# Designing a minibinder against cyclic pyranopterin monophosphate synthase

Target sequence: MPLEPPKRKDRRRLTHVDRGGRPRMVDVSGKPPTARRAVAEAEVTLEQETLSLIIDGATPKGDVLTVAEIAGVMAAKRTSELIPLCHPLPLTDLAVEITPDRAAGALRIRASAATTAQTGVEMEALMAASVAALTVYDMVKGVDRTAEIRSIRLLEKSGGASGEWHRPASAEGRTPSRVPKGVRGPRRSR

Starting binder: MRVARLPEEVFDDIFEKFGDLYEIPASRRKDPEAREEFREKLKKLLRKTLKNPDLELVVEKDR

The predicted pose of the binder on its target:
Amino acid sequence: MPLEPPKRKDRRRLTHVDRGGRPRMVDVSGKPPTARRAVAEAEVTLEQETLSLIIDGATPKGDVLTVAEIAGVMAAKRTSELIPLCHPLPLTDLAVEITPDRAAGALRIRASAATTAQTGVEMEALMAASVAALTVYDMVKGVDRTAEIRSIRLLEKSGGASGEWHRPASAEGRTPSRVPKGVRGPRRSR
Amino acid sequence: MRVARLPEEVFDDIFEKFGDLYEIPASRRKDPEAREEFREKLKKLLRKTLKNPDLELVVEKDR
Repeated sequence: MPLEPPKRKDRRRLTHVDRGGRPRMVDVSGKPPTARRAVAEAEVTLEQETLSLIIDGATPKGDVLTVAEIAGVMAAKRTSELIPLCHPLPLTDLAVEITPDRAAGALRIRASAATTAQTGVEMEALMAASVAALTVYDMVKGVDRTAEIRSIRLLEKSGGASGEWHRPASAEGRTPSRVPKGVRGPRRSR
Repeated sequence: MRVARLPEEVFDDIFEKFGDLYEIPASRRKDPEAREEFREKLKKLLRKTLKNPDLELVVEKDR
């Protein structure tokens, strides 16, 4: 037998009434948890000499990539402490990958997060990418005063009612969600 | 073999700030065994995210 009615239960179960006058769980308890995933990126541009020092592991503050990856993952786990209105989420996967791009003179940071929850993990992925980028900046600023964090942005997300979203490959403008598939060709900037 | 090297100052700061995420309470932060426990957990994190199962993590004395 169902343990509780499938409707406005808390108004009725009022032996345990709303303590703050918040019918929160009763009124919005509609969505089951689903698998949620998000990927974000950041870019840090650096002088070629600085990039070489990082790749060779020759920086005086230790392994820049290692420290930045640790910082990003740890910050993502504290997202709800830092971003107002974000609730804690039980992350099932969280990773930060930092890849040198010698041609562009940059480090490219890719952060991914996953959970099973009623809300998405975009902020956790963005937080990881952001703090990893800040940590790179902090660790190299003594040898590269021109270091610059260029873009912090969501690359993709999936799960939930809105389905999947992916950032256009050429970084021009935005792709509307759930548009007909035939419009996903090359994008124009806005 | 990849060896990730952290200056002791950097490692200690990470441990102080994030030890609780690995269930190491503040009361154990001066315990050498708890410190080594945290170092091992960081090593496992790095092996996963750098895709290098043989990576070693070394904490170096500050000069």

Every structure and outcome here comes from a computer prediction, with nothing measured in a lab.

## The binder's first strand and two helices

Q: Step 1 applies Ala4→Phe + Val10→Leu to the first strand and first helix of the starting binder, which has no reliable placement on the target. What happens?

A: Predicted binding is weaker, so the start remains the running best. The placement stays uncertain, leaving no contacts to explain why.

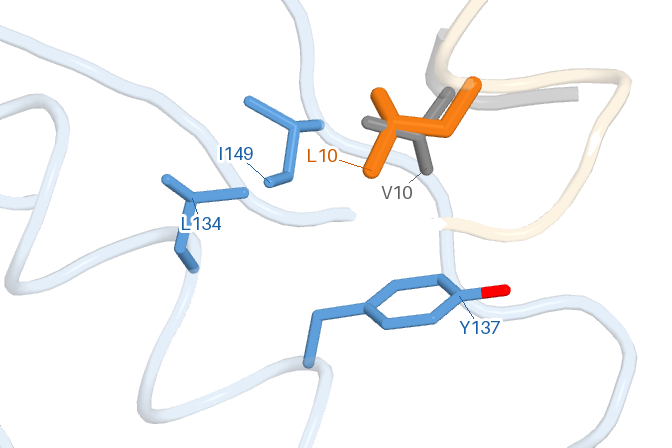
Val10→Leu near target Leu134, Tyr137 and Ile149, with the old binder laid onto the new pose, the old side chain gray, the new orange and target residues blue. Only one of the repeated predictions is pictured each time, with dashes for its possible hydrogen bonds; the discussion ignores those that don't recur across predictions.

Q: Step 2 tries Pro7→Asn + Lys44→Glu, in the first strand and second helix, where neither old residue has dependable contacts. What is the effect?

A: The predicted effect is positive, and both mutations are kept. Asn7 only grazes target Lys61 and Glu44 has no lasting partner, so direct contacts do not explain the gain.

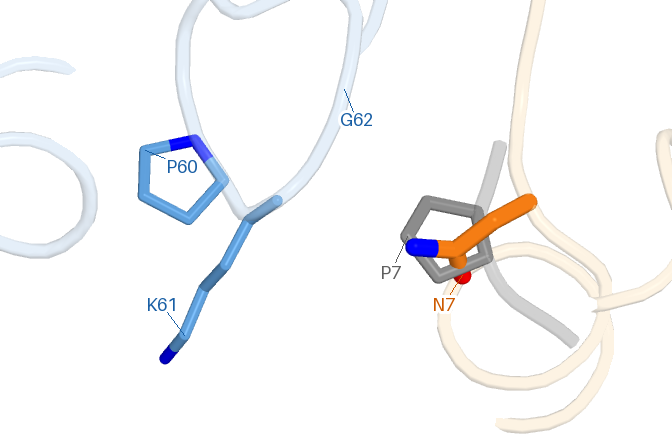
Pro7→Asn beside target Pro60, Lys61 and Gly62.

Q: Step 3 is Phe18→Leu + Asp20→Trp, in the first helix. Phe18 rests against target Met74, and Asp20 forms a salt bridge with target Arg78. How does the pair fare?

A: Predicted affinity falls sharply, and the pair is dropped. The binder can no longer be placed reliably. Losing the ring, the charge pair or both may be responsible.

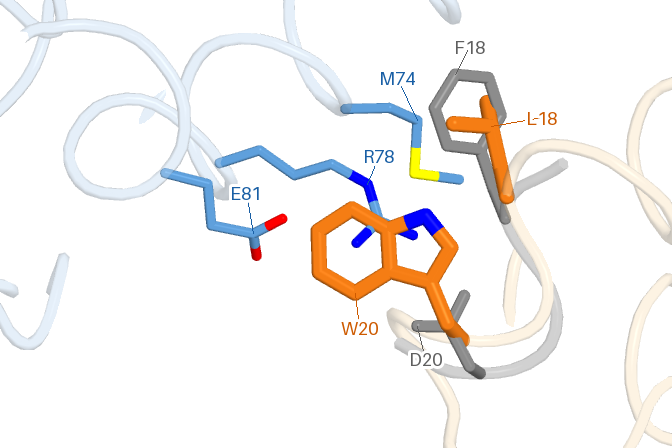
Phe18→Leu + Asp20→Trp laid onto the earlier design's pose, near target Met74, Arg78 and Glu81.

Q: Step 4 makes Thr49→Ser in the second helix, where Thr49 touches target Val73, Leu94 and Ala95. What does removing a methyl group do?

A: Predicted binding is much stronger, and Ser49 joins the running best. It lies against target Ala95 and hydrogen-bonds to the Val96 backbone, while binder Leu45 gains contact with target Ile70. The smaller side chain probably lets the helix settle closer.

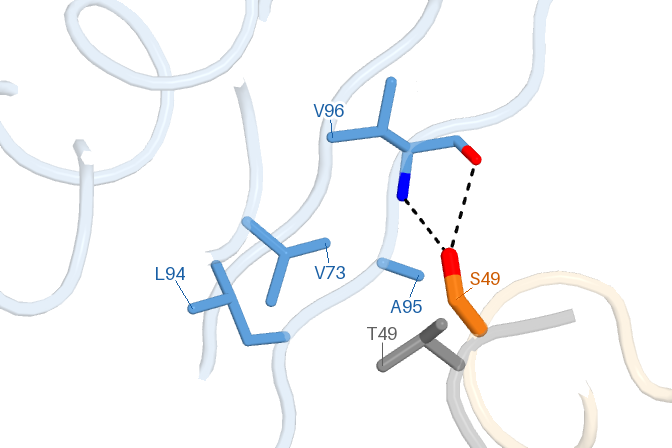
Thr49→Ser among target Val73, Leu94, Ala95 and Val96.

Q: Step 5 tests Tyr22→Leu + Ser49→Ala. Tyr22, in the first helix, touches target Met74; Ser49 meets target Ala95 and Val96. What follows?

A: Predicted binding is essentially unchanged, and neither mutation is kept. Leu22 still touches Met74 and Ala49 bonds to Val96 backbone to backbone, although binder Val10 and Leu45 lose contacts. Smallness may matter more than the hydroxyl at position 49.

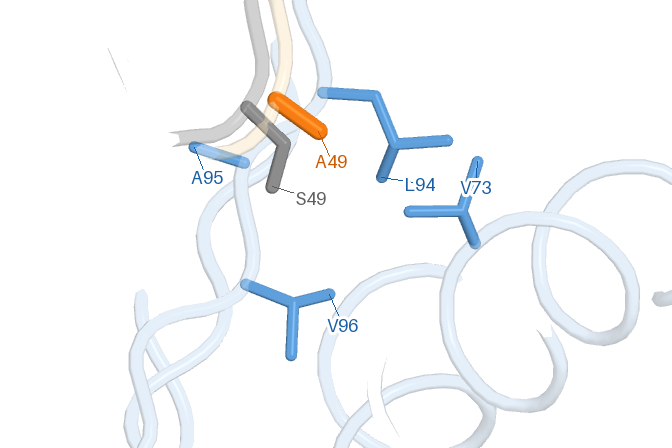
Ser49→Ala facing target Val73, Leu94, Ala95 and Val96.

Q: Step 6 introduces Leu46→Tyr in the second helix, where Leu46 leans on target Ile70. How does the design respond?

A: The mutation is predicted to impair binding greatly and is discarded. Tyr46 keeps Ile70 and adds hydrogen bonds to target Thr66 and Glu69, so the contacts do not explain the loss. Perhaps the larger ring fits awkwardly.

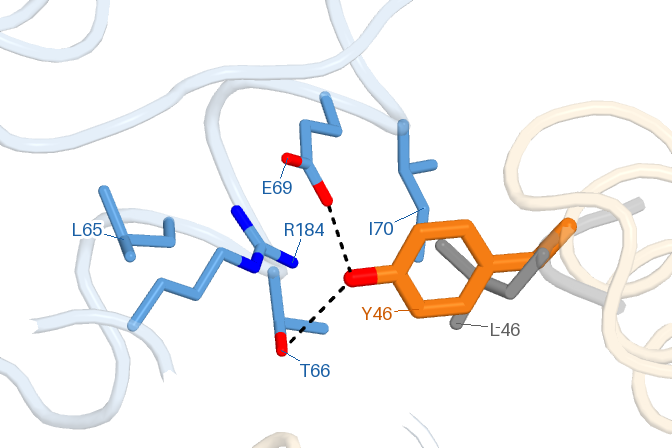
Leu46→Tyr near target Thr66, Glu69 and Ile70.

Q: Step 7 combines Phe18→Leu + Leu42→Pro. Phe18 now touches target Met74 and Arg78, and Leu42, in the second helix, touches target Ile70. What results?

A: Predicted binding is far weaker, and the running best stands. No reliable placement remains. Proline tends to break helices, but the lost ring could also contribute.

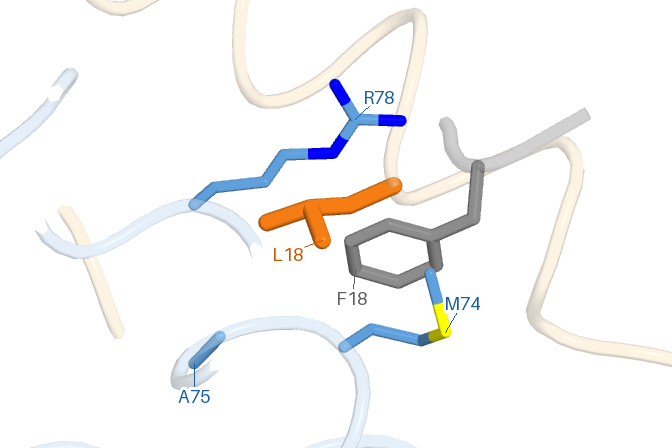
Phe18→Leu beside target Met74, Ala75 and Arg78.

## Around target Met74, Arg78 and Glu69

Q: Step 8 brings Phe18→Tyr + Leu50→Ser. Phe18 lies against target Met74 and Arg78, and Leu50, in the second helix, against target Glu69 and Glu97. What happens?

A: Predicted affinity rises, and both mutations carry forward. Tyr18 keeps Met74, Ser50 merely brushes Glu69, and binder Leu46 and Ser49 now reach Glu69, the latter with a hydrogen bond. Removing a greasy side chain from between two acids may help, though neither mutation is tested alone.

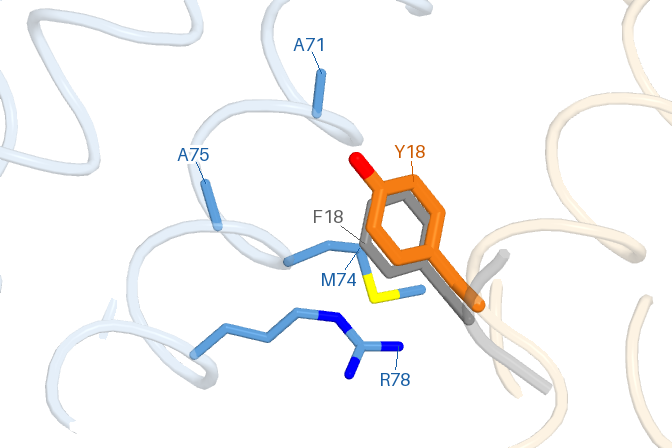
Phe18→Tyr with target Ala71, Met74, Ala75 and Arg78.

Q: Step 9 tries Tyr18→Trp + Ser49→Gln. Tyr18 touches target Met74, while Ser49 engages target Glu69, Ala95 and Val96. What do larger residues do?

A: The predicted effect is strongly negative, so both are dropped. Trp18 adds target Ala71 and Arg78 and Gln49 keeps the hydrogen bonds, but binder Lys17, Phe38 and Leu45 lose contacts. Extra bulk at either site may push the helices outward.

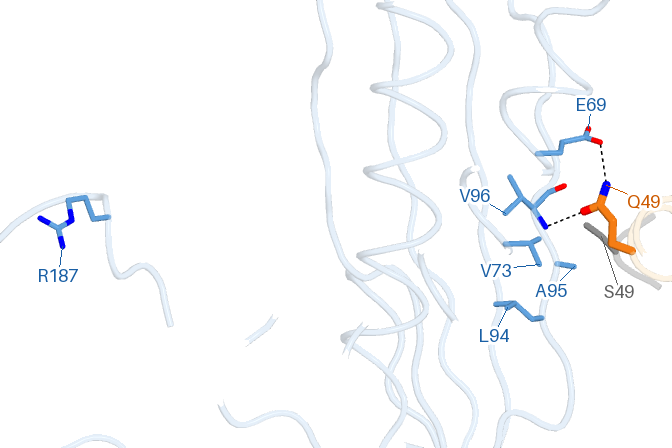
Ser49→Gln near target Glu69, Val73, Ala95 and Val96.

Q: Step 10 makes Val10→Gln + Leu21→Glu in the first helix. Val10 skims target Lys61 and Val67; Leu21 covers target Met74, Lys77 and Arg78. How do polar replacements fare?

A: Predicted binding is about the same, and the running best stays. Gln10 hydrogen-bonds to the target backbone at Lys61 and Asp63, and Glu21 forms salt bridges with Lys77 and Arg78. Binder Lys17 and Asp20 lose their bonds to Arg78, so gains and losses may cancel.

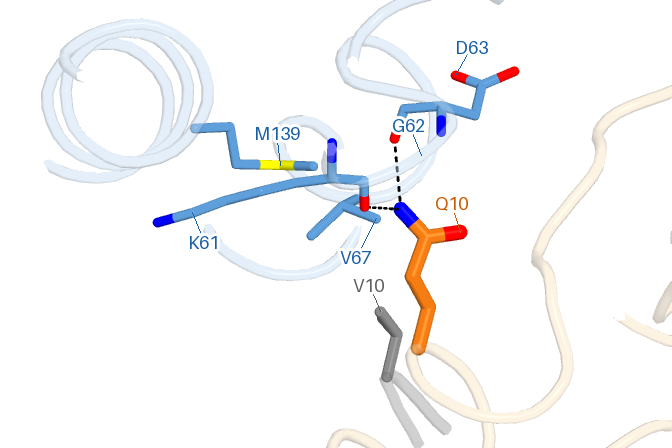
Val10→Gln beside target Lys61, Gly62, Asp63 and Val67.

Q: Step 11 is Lys17→Trp, at a first-helix residue whose backbone hydrogen-bonds to target Arg78. What is the effect?

A: Predicted binding is greatly reduced, and Lys17 stays. Trp17 hardly reaches Arg78 and the hydrogen bond disappears. Since that bond uses the backbone, the new side chain may shift how the helix sits.

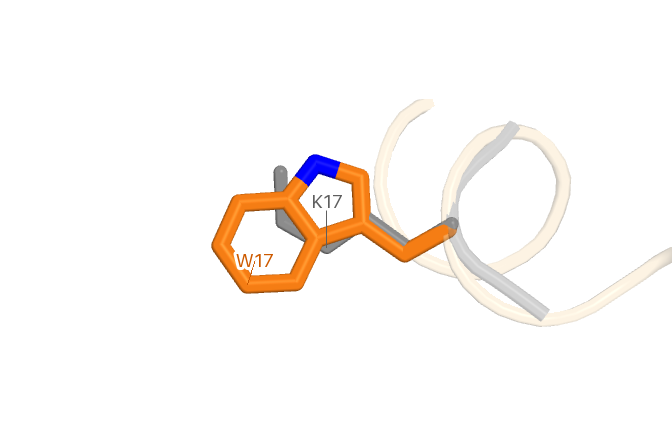
Lys17→Trp, with no target residue near enough to draw.

Q: Step 12 pairs Arg2→Glu + Leu45→Ile. Arg2, in a loop, hydrogen-bonds to target Thr66 and forms a salt bridge with Glu69; Leu45, in the second helix, touches target Ile70, Val73 and Met74. What follows?

A: Predicted affinity falls steeply, and neither is kept. Glu2 finds no stable partner, and Ile45 retains only Val73. Repulsion from Glu69 and a poorer fit of the β-branched isoleucine are both plausible causes.

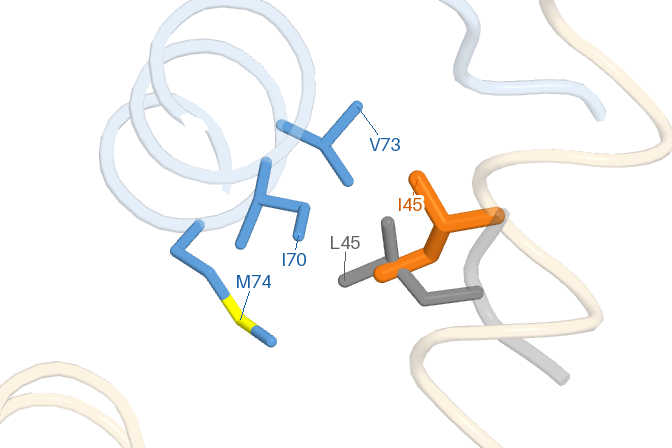
Leu45→Ile facing target Ile70, Val73 and Met74.

Q: Step 13 applies Met1→Glu + Tyr18→Leu. The terminal Met1 has no persistent contact, while Tyr18 rests on target Met74. How does this variant do?

A: It is predicted to impair binding severely and is set aside. Its placement becomes uncertain. Position 18 is the likelier cause because it touches the target, but this pair cannot establish that.

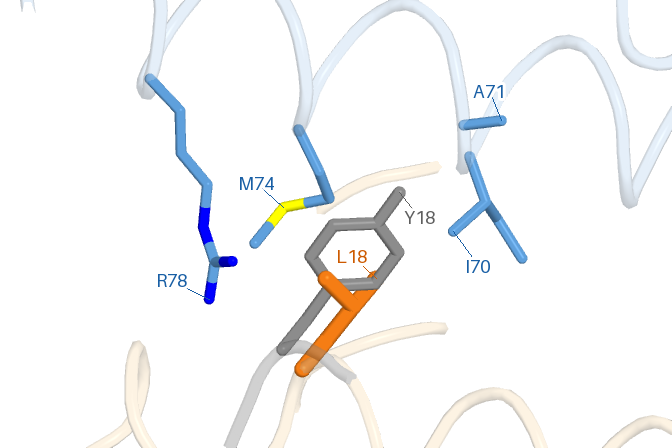
Tyr18→Leu near target Ile70, Ala71, Met74 and Arg78.

Q: Step 14 tests Tyr18→Arg + Tyr22→Ser. Both tyrosines touch target Met74, and Tyr22 also hydrogen-bonds to target Lys77. What results?

A: Predicted binding is much weaker, so both tyrosines remain. Arg18 touches Met74 but brings positive charge close to target Arg78, and Ser22 holds no lasting contact. Repulsion, lost packing or both may account for the drop.

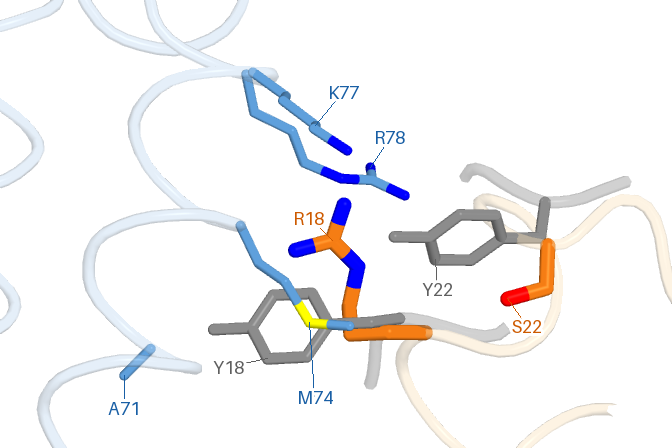
Tyr18→Arg + Tyr22→Ser with target Ala71, Met74, Lys77 and Arg78.

## The target's helix and neighbouring strand

Q: Step 15 makes Ser50→Arg, where the serine only brushes target Glu69. What does a positive charge do here?

A: The predicted effect is roughly neutral, and Ser50 stays. Arg50 forms a salt bridge with Glu69 and a hydrogen bond to target Thr66. The cost of desolvating and ordering a long side chain may offset these bonds.

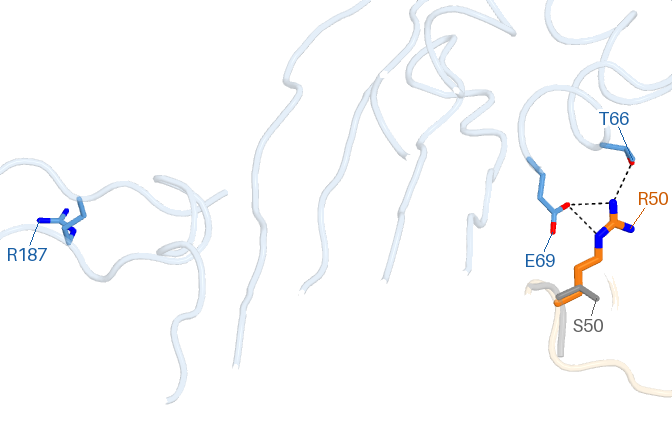
Ser50→Arg near target Thr66, Glu69 and Arg187.

Q: Step 16 tries Tyr18→Leu alone, replacing the ring that lies on target Met74. What happens?

A: Predicted binding is sharply reduced, and Tyr18 is retained. Leu18 still touches Met74, but binder Phe38 loses that residue and binder Ser49 loses target Ala95. This mutation alone is enough for a large loss, suggesting that the ring supports the surrounding packing.

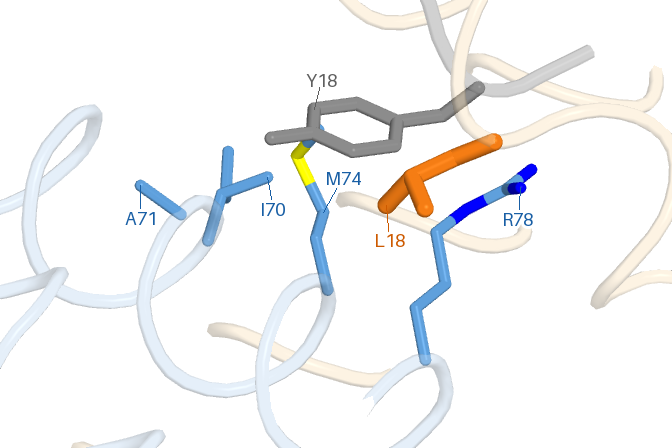
Tyr18→Leu beside target Ile70, Ala71, Met74 and Arg78.

Q: Step 17 introduces Ser49→Tyr. The serine touches target Ala95 and hydrogen-bonds to Glu69 and the Val96 backbone. How does the design respond?

A: Predicted affinity falls a long way, and the mutation is dropped. Tyr49 keeps a Val96 bond and reaches target Val73, Lys77 and Leu94, but loses Glu69. Binder Lys17 and Asp20 lose their bonds to target Arg78, suggesting that the bulky ring displaces the binder.

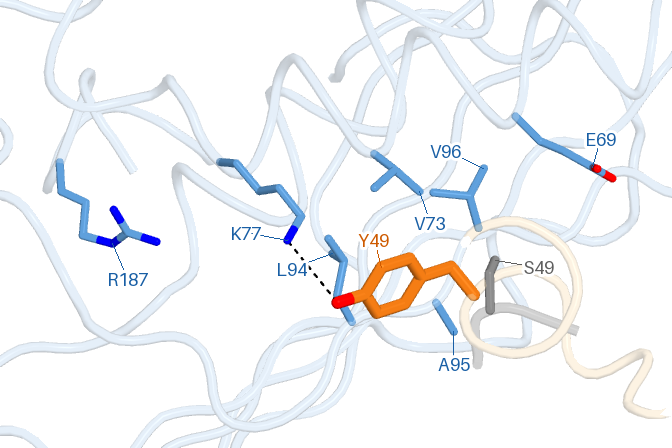
Ser49→Tyr among target Glu69, Val73, Lys77, Leu94 and Val96.

## The whole interface

The overall best is the design from step 8, carrying Pro7→Asn + Phe18→Tyr + Lys44→Glu + Thr49→Ser + Leu50→Ser. Its predicted binding is far stronger than the start's, and its interface is modelled with confidence.

Final binder: MRVARLNEEVFDDIFEKYGDLYEIPASRRKDPEAREEFREKLKELLRKSSKNPDLELVVEKDR

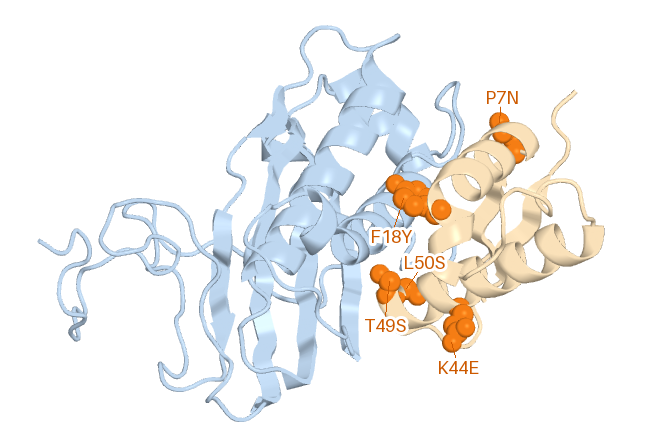
The final complex, with the target pale blue, the binder pale orange and side chains that differ from the start as orange spheres.

The predictions favor a hydrophobic face over target Ile70, Val73 and Met74. Binder Ile14, Leu42, Leu45 and Leu46 supply aliphatic packing around Ile70, while binder Tyr18, Leu21, Tyr22 and Phe38 surround Met74. Position 18 does best with tyrosine or phenylalanine, and position 49 with a small residue, serine or probably alanine, against the target strand at Ala95 and Val96.

Around that core, the favored design has complementary charges: binder Arg2 with target Glu69, binder Asp20 with target Arg78, and binder Lys51 with target Asp93. The backbone of binder Lys17 also holds Arg78.

The predictions disfavor leucine at binder position 18, tryptophan at 17, tyrosine at 46, and threonine or tyrosine at 49. Proline at 42, glutamate at 2 and isoleucine at 45 are suspect, though tried only in pairs. Extra polar bonds at 10, 21 or 50 bring no clear predicted gain, so the predictions favor preserving the close fit of both helices over simply adding contacts.